Target, a pentapeptide repeat protein from the Terrabacteria group: MGKNLKTSDFRGANFRGAYLIAADLRDSDFRMAEMIGADMRDADVRGADFSNSLFLTQVQINAAKGDSKTKLPPGIKHPLHWS

Starting antibody Fv: VH: QVQLVQSGAEVKKPGSSVKVSCKASGGTFEPLRIGWVRQAPGQGLEWVGSVIPFNGTGNYARKFQGRVTITADKSSNIAYMELTSLRFEDTAVYYCARLSRPKEGIVGFRSKYYLDVWGQGTTVTVSS VL: QSALTQPPSASGSPGQSVTISCTGTYNDVADDFVVSWYQQHAGKVPKLMIFEVSKRPSGVPDRFSGSKSGNTASLTVSGLQAEDEADYYCSSSAKEPMSLVFGGGTKLTVL

Co-folded model of the target and the binder:
Amino acid sequence: MGKNLKTSDFRGANFRGAYLIAADLRDSDFRMAEMIGADMRDADVRGADFSNSLFLTQVQINAAKGDSKTKLPPGIKHPLHWS
Amino acid sequence: QVQLVQSGAEVKKPGSSVKVSCKASGGTFEPLRIGWVRQAPGQGLEWVGSVIPFNGTGNYARKFQGRVTITADKSSNIAYMELTSLRFEDTAVYYCARLSRPKEGIVGFRSKYYLDVWGQGTTVTVSS
Amino acid sequence: QSALTQPPSASGSPGQSVTISCTGTYNDVADDFVVSWYQQHAGKVPKLMIFEVSKRPSGVPDRFSGSKSGNTASLTVSGLQAEDEADYYCSSSAKEPMSLVFGGGTKLTVL
Repeated sequence: MGKNLKTSDFRGANFRGAYLIAADLRDSDFRMAEMIGADMRDADVRGADFSNSLFLTQVQINAAKGDSKTKLPPGIKHPLHWS
Repeated sequence: QVQLVQSGAEVKKPGSSVKVSCKASGGTFEPLRIGWVRQAPGQGLEWVGSVIPFNGTGNYARKFQGRVTITADKSSNIAYMELTSLRFEDTAVYYCARLSRPKEGIVGFRSKYYLDVWGQGTTVTVSS
Repeated sequence: QSALTQPPSASGSPGQSVTISCTGTYNDVADDFVVSWYQQHAGKVPKLMIFEVSKRPSGVPDRFSGSKSGNTASLTVSGLQAEDEADYYCSSSAKEPMSLVFGGGTKLTVL
């Protein structure tokens, strides 16, 4: 929780049920990562790549802090509160 | 109980294409992941690529140089492997198999996969 | 060409134990080198014998065992029987997500 994980290569990584509350995930690569049940409240996902991430939900993304550079899989929209 | 049934043998000419199907039957609560493995006569097992039929996400071995396309139809649980610009060395048995992973993994690290259910294989012969 | 090195052959007499090695150069995760082992009789479909280094699927006899030390995994076949004569492949996850690599295979001969 609150960990600095900026610019990490998490492609294909297991985040099932992970506690990512307030984590710094900026510019990290989550392509093909399994996101089911991950708690992303207040996680900083600016510039992170979630394209093709597995089982990511809109609720998880809405709880995180991203930006226009954050890439999301099909069917997940950039929340209005992101810059 | 998952079972994988593949399409029948193919004889193809060099430069043509082949598309092998792999139909999964049997229930599971976890999304199916399919891997493709080939074996040339007298040779070892060689990884081709993978797909998740649920959303079409997959990955391909680089040695095929953009000649392979692995797709799926989530409604029917059928995975497909298409190999184009066929060469004589593409003669092989092509297997599909279910990619399984441990339920217990280390958070933040990649899942470790293995192939627990195998299709019967599809012989592809490239001959002029 | 694989990132996993196996001896090309192994042999033993009935009742003996034979160990087949699988050495990787791939350093990926905190929980070390993790392999699976496949048995393939001539002209047959490969069959999973060992997964997660040392676990046996249902129906695989306990005379098949797996272990590892560092980046070398081992398959041990004890109480060797004629039907154990087959090709054996190790496999591990590749660098790329949802991708595998195979060893070159070991032909086990029962003398």

The site lies in the target's loops. CDR-H3 of the heavy chain (HC) runs along the stretch from Asp9 to Arg16, while CDR-H1 and CDR-H2 cover a hydrophobic patch of Met32, Leu54 and Phe55. Target Glu34 pairs with HC Arg33 and Arg101, and CDR-L3 of the light chain (LC) rests against target Arg11, Gly12 and Met32.

Numbering is sequential along each chain, not by an antibody scheme. All structures and effects on binding are computed rather than measured.

## Round 1: HC Phe109

Carrying HC Phe109 to Ile, the modelled complex appears more stable than the starting one. Both residues make a backbone-to-backbone hydrogen bond with target Asn14, so the contacts do not explain the gain. A beta-branched side chain may favor the extended conformation that such pairing uses. This variant becomes the baseline.

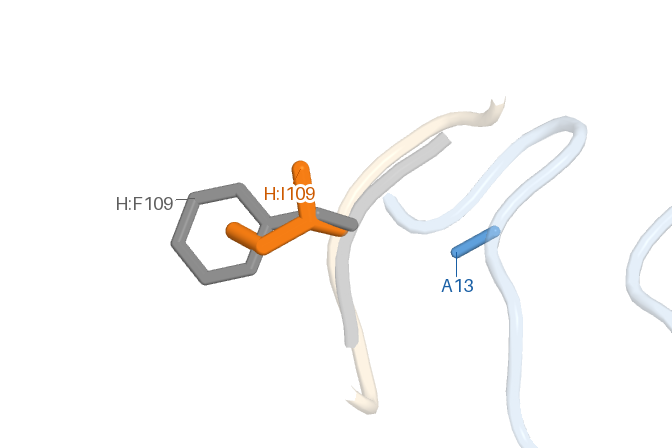
HC Phe109 to Ile beside target Ala13, with the old side chain gray, the new one orange and the target blue. In every panel, a dashed line is a polar contact in that particular model; some don't hold up in repeat predictions, and the text doesn't count them.

## Round 2: HC Arg110

HC Arg110 to Gln makes predicted binding weaker. Glutamine keeps the hydrogen bond to the backbone of target Arg11 and the contact with Gly12, and lies against Arg11 without bringing a like charge. Arginine's charge may nevertheless be useful, since it pairs with target Asp9 in the starting model, though not in the baseline's. Arg110 stays.

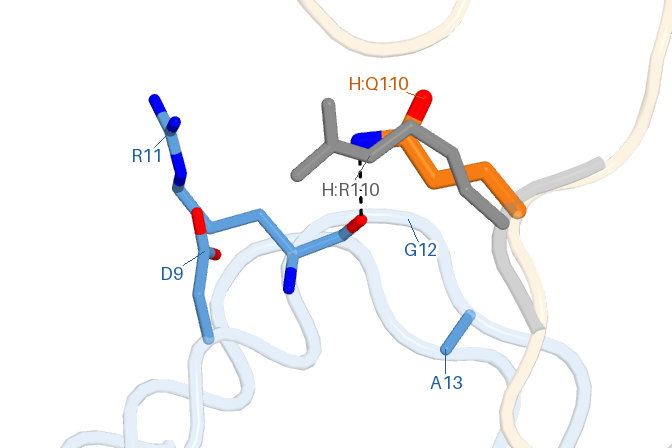
HC Arg110 to Gln, with target Asp9, Arg11, Gly12 and Ala13.

## Round 3: HC Arg33 and LC Pro97

HC Arg33 to Ile with LC Pro97 to Glu weakens predicted affinity for the target. Isoleucine gives up the salt bridge to target Glu34 and finds no lasting partner. LC Glu97 retains proline's contact with target Met32 but loses the one with Arg11, despite its complementary charge. Either mutation could be responsible, and neither is kept.

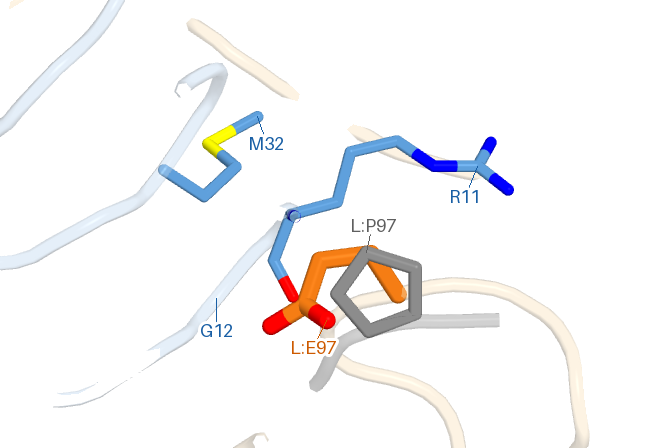
LC Pro97 to Glu, with target Arg11, Gly12 and Met32.

## Round 4: HC Phe54 and Ser111

HC Phe54 to Tyr with HC Ser111 to Thr seems to help binding in the model. The CDR-H2 ring shifts its contact from target Phe55 to Leu54, remaining on the hydrophobic patch. Threonine preserves serine's main-chain hydrogen bond with target Gly12, and its branching may steady CDR-H3. Their contributions cannot be separated, and both enter the baseline.

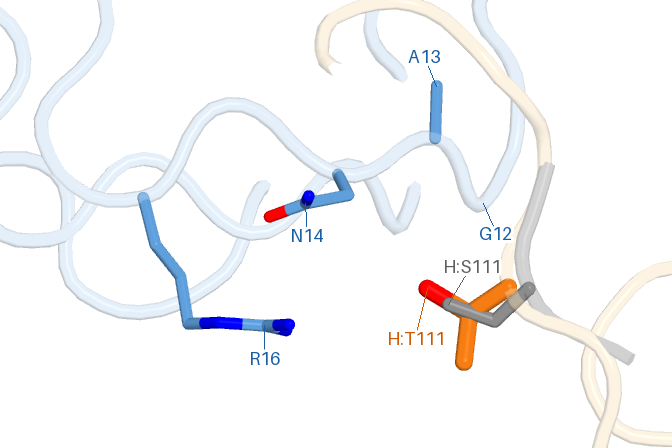
HC Ser111 to Thr, with target Gly12, Ala13, Asn14 and Arg16.

## Round 5: HC Gly108 and Arg110

With HC Gly108 to Ala and HC Arg110 to Tyr, the computed complex appears far less stable than the baseline. Before mutation, Gly108 pairs with the backbone of target Asn14, and Arg110 bonds to that of target Arg11. The variant cannot be placed reliably, so its contacts are unknown. An added methyl could crowd the pairing, or the ring could be a poor substitute for a flexible cation. Both are dropped.

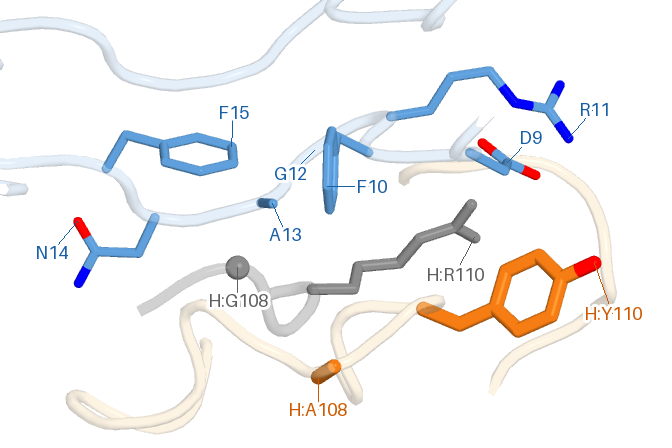
HC Arg110 to Tyr and Gly108 to Ala, with target Asp9 through Phe15.

## Round 6: HC Arg110

HC Arg110 to Phe makes predicted binding far weaker. Arginine touches target Gly12 and hydrogen-bonds to the backbone of Arg11, whereas the variant has no dependable binding geometry. A phenyl ring offers neither a donor nor a charge, which plausibly suits this polar spot badly. An aromatic here is enough on its own for a large predicted loss, and the baseline stands.

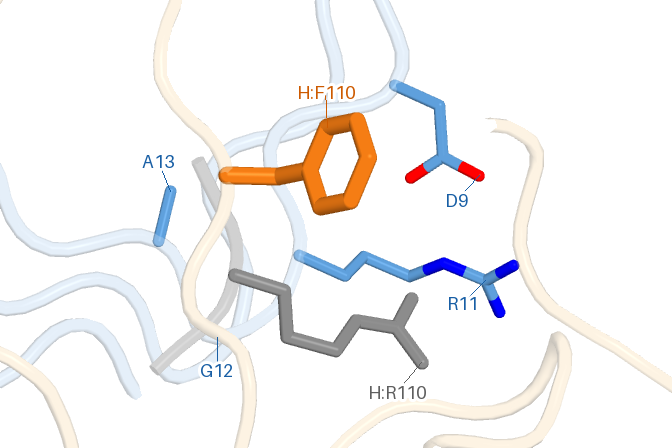
HC Arg110 to Phe, with target Asp9, Arg11, Gly12 and Ala13.

## Round 7: HC Arg101 and Gly108

HC Arg101 to His with HC Gly108 to Phe greatly weakens expected affinity. Arg101 lies against target Arg16 and forms a salt bridge with Glu34, which a shorter, mostly neutral histidine would struggle to maintain. Phenylalanine adds bulk where glycine meets the backbone of target Asn14. Both explanations are inferences, as no trustworthy arrangement emerges. Neither mutation is retained.

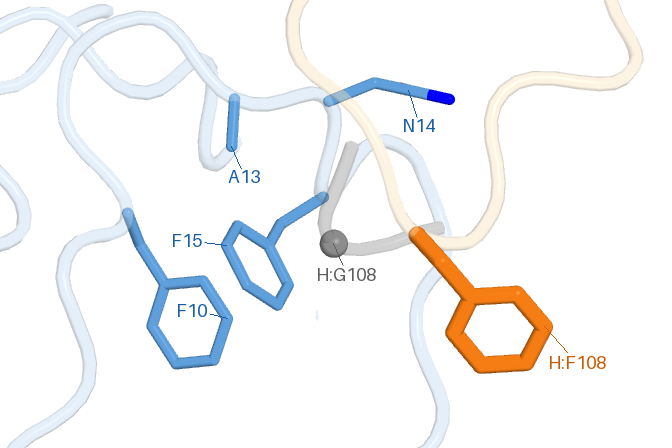
HC Gly108 to Phe, laid onto the earlier design's pose, with target Phe10, Ala13, Asn14 and Phe15.

## Round 8: HC Arg33 and LC Pro97

HC Arg33 to Tyr with LC Pro97 to Tyr seems to hurt modelled binding. HC Tyr33 trades the salt bridge to target Glu34 for contact with Phe55, and HC Arg101 settles against Glu34. LC Tyr97 keeps proline's contacts with target Arg11, Gly12 and Met32 and adds a hydrogen bond to Arg11. However, HC Arg110 loses its bond to that residue's backbone, so the new contacts may come at the expense of a more useful one. The baseline is unchanged.

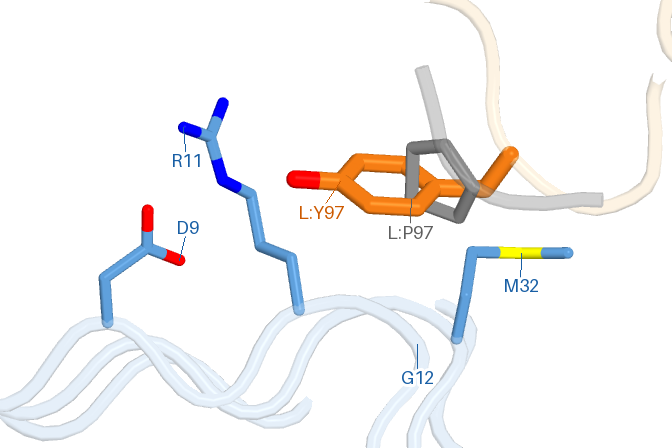
LC Pro97 to Tyr, with target Asp9, Arg11, Gly12 and Met32.

## Round 9: HC Ile52 and Tyr54

Carrying HC Ile52 to Lys and HC Tyr54 to Glu, the predicted complex appears much less stable than the baseline. Both original side chains rest on target Leu54, while the variant's placement is too uncertain to read. Burying charges against a leucine would strip their water with little in return, a likely reason for the loss. The pair is set aside.

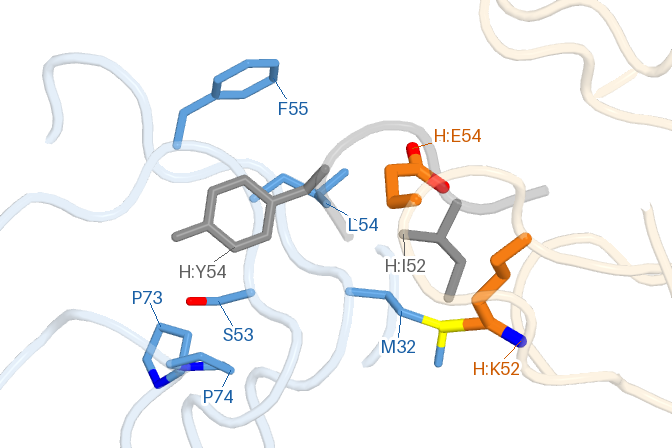
HC Tyr54 to Glu and Ile52 to Lys, with target residues including Met32, Leu54 and Phe55.

## Round 10: HC Ile52

HC Ile52 to Phe makes computed binding far weaker. The ring keeps isoleucine's contact with target Leu54 and also reaches Met32, but over in CDR-H3, HC Val107 comes away from target Phe15. The larger residue may shift how the whole antibody sits, suggesting that shape matters here as well as hydrophobicity. Ile52 stays.

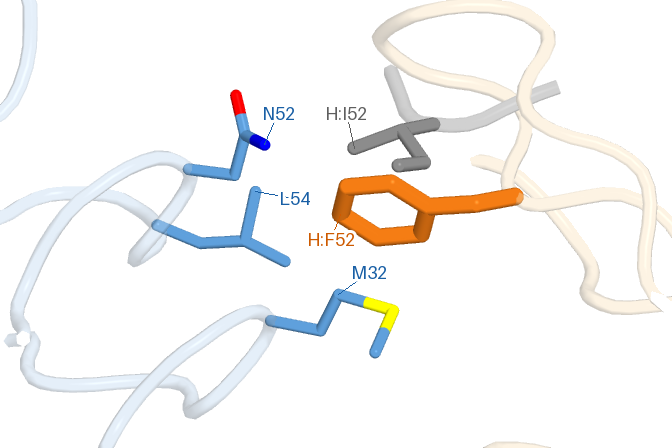
HC Ile52 to Phe, with target Met32, Asn52 and Leu54.

## Round 11: HC Arg110

HC Arg110 to Gly sharply weakens predicted affinity. It removes the side chain lying by target Arg11 and Gly12, may loosen the loop, and leaves the docking unresolved. Glutamine costs less than either glycine or phenylalanine, which suggests that a long hydrogen-bond donor does part of arginine's job. The baseline keeps arginine.

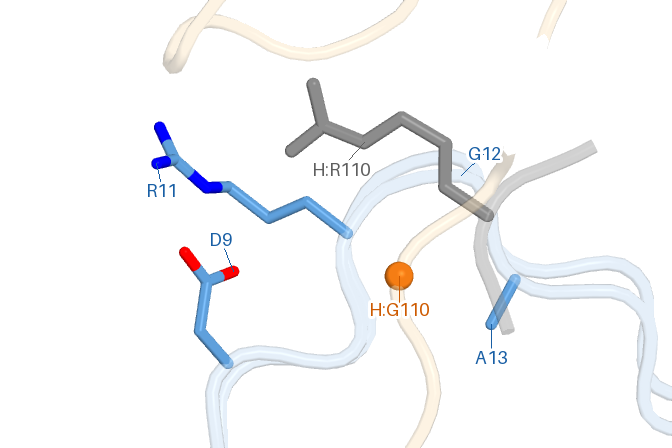
HC Arg110 to Gly, with target Asp9, Arg11, Gly12 and Ala13.

## Round 12: HC Val107

HC Val107 to Phe seems to hurt predicted binding badly. Valine sits against target Phe15, next to the antibody residues that pair with target Asn14. The variant yields no credible pose, so crowding of that pairing by the larger ring is only a possible explanation. Valine is retained.

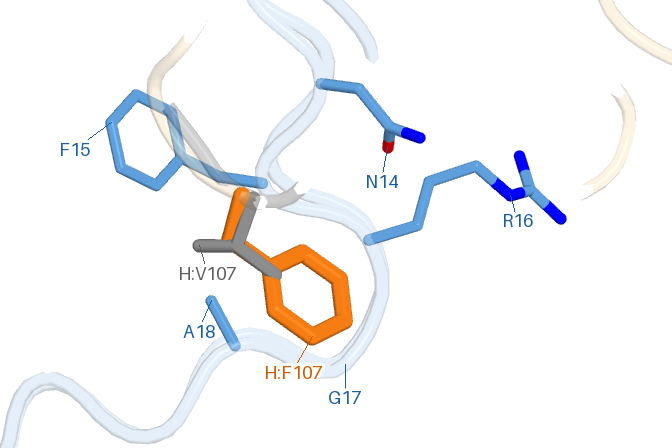
HC Val107 to Phe, with target Asn14 through Ala18.

## Round 13: HC Asn59 and Thr111

With HC Asn59 to Tyr and HC Thr111 to Ser, the modelled complex appears far less stable than the baseline. Tyrosine presses on target Met32, which asparagine only grazes, while LC Pro97 loses its hold on that methionine. HC Ser111 now merely brushes target Gly12 and Asn14, without the backbone bond to Gly12. Serine makes that bond before round 4, so the reversion may not be the whole cause. Both are discarded.

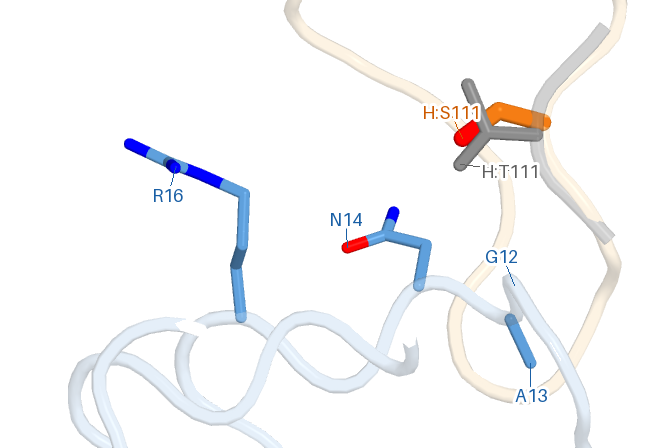
HC Thr111 to Ser, with target Gly12, Ala13, Asn14 and Arg16.

## Round 14: HC Pro31 and Gly108

HC Pro31 to Arg with HC Gly108 to Ser makes expected binding much weaker. A charged residue replaces the proline lying on target Phe55, and a side chain appears where glycine pairs with target Asn14. Either could disturb the fit, but the model is too uncertain to show new contacts. Neither goes forward.

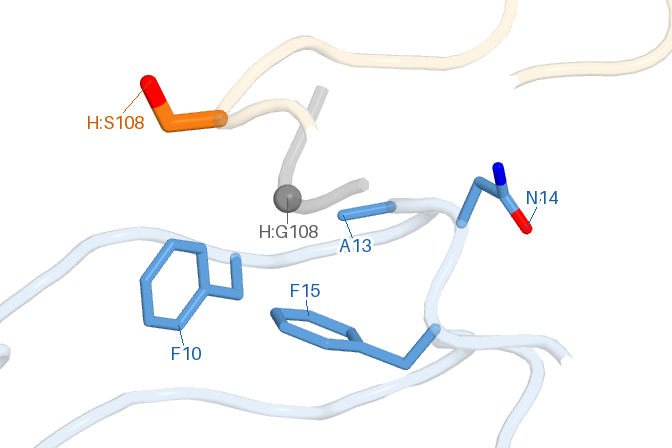
HC Gly108 to Ser, laid onto the earlier design's pose, with target Phe10, Ala13, Asn14 and Phe15.

## Round 15: HC Arg33 and Ile106

HC Arg33 to Ser with HC Ile106 to Gln improves predicted affinity for the target. Serine loses the salt bridge to target Glu34 and makes no consistent contact, while glutamine, like isoleucine, only skims target Asn14. New hydrogen bonds appear elsewhere, from HC Asn55 to the backbone of target Asn52, and between the backbone of HC Lys103 and target Arg16. The pair may let the loops settle more favorably, though neither mutation can be credited alone. Both join the baseline.

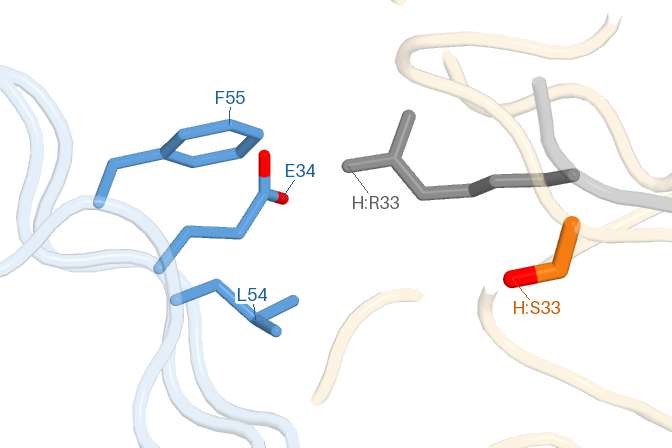
HC Arg33 to Ser, with target Glu34, Leu54 and Phe55.

## Round 16: HC Asn59 and Lys103

HC Asn59 to Gly with HC Lys103 to Trp seems to hurt computed binding. Glycine gives up a faint contact with target Met32, and tryptophan only grazes target Arg16, losing the backbone hydrogen bond. HC Ile52 also leaves Met32, and HC Tyr54 and Asn55 lose their bonds to the backbones of target Phe55 and Asn52. This suggests that CDR-H2 shifts, through either mutation or both. Neither is adopted.

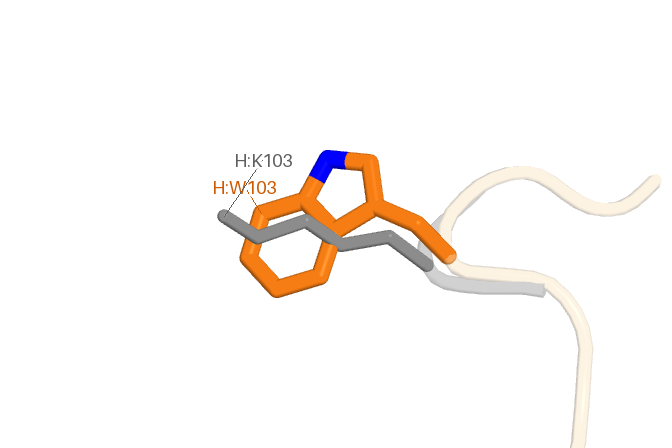
HC Lys103 to Trp, with no target residue close enough to be drawn.

## The resulting design

The best design comes from round 15 and carries HC Arg33 to Ser, Phe54 to Tyr, Ile106 to Gln, Phe109 to Ile and Ser111 to Thr, with the LC unchanged. It is predicted to bind far better than the start, and its interface is modelled with moderate confidence.

Its sequence: VH: QVQLVQSGAEVKKPGSSVKVSCKASGGTFEPLSIGWVRQAPGQGLEWVGSVIPYNGTGNYARKFQGRVTITADKSSNIAYMELTSLRFEDTAVYYCARLSRPKEGQVGIRTKYYLDVWGQGTTVTVSS VL: QSALTQPPSASGSPGQSVTISCTGTYNDVADDFVVSWYQQHAGKVPKLMIFEVSKRPSGVPDRFSGSKSGNTASLTVSGLQAEDEADYYCSSSAKEPMSLVFGGGTKLTVL

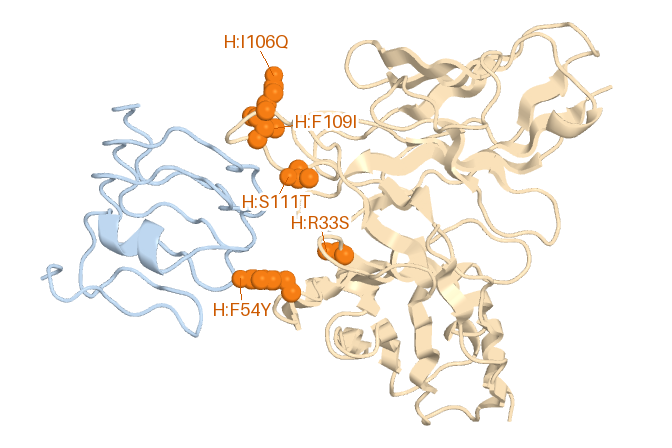
The whole final complex, with the target pale blue, the antibody pale orange and the side chains that differ from the start as orange spheres.

## What this target wants

The predictions favor a CDR-H3 that pairs its backbone with target Gly12 and Asn14, using HC Gly108 and the beta-branched Ile109 and Thr111. Every variant replacing Gly108 fares far worse, although each carries a second mutation. Single mutations support a compact valine at HC 107 against target Phe15, and arginine at HC 110, which in the final model reaches target Asp9 and the backbone of Arg11.

Over target Met32, Leu54 and Phe55, the favored surface is uncharged and closely fitted: HC Pro31, a modest aliphatic side chain at HC 52, tyrosine at HC 54 and LC Pro97. Of these, only Ile52 is tested alone. HC Arg101 supplies a positive partner for target Glu34, and the second salt bridge, from HC 33, appears dispensable, at least with Ser33 and Gln106 together.

The predictions argue against phenylalanine at HC 52, 107 or 110 and, less directly, against any side chain at HC 108 or charges on the hydrophobic patch. They favor mutations that preserve the CDR-H3 backbone pairing over bulky ones that add a local contact while another is lost elsewhere.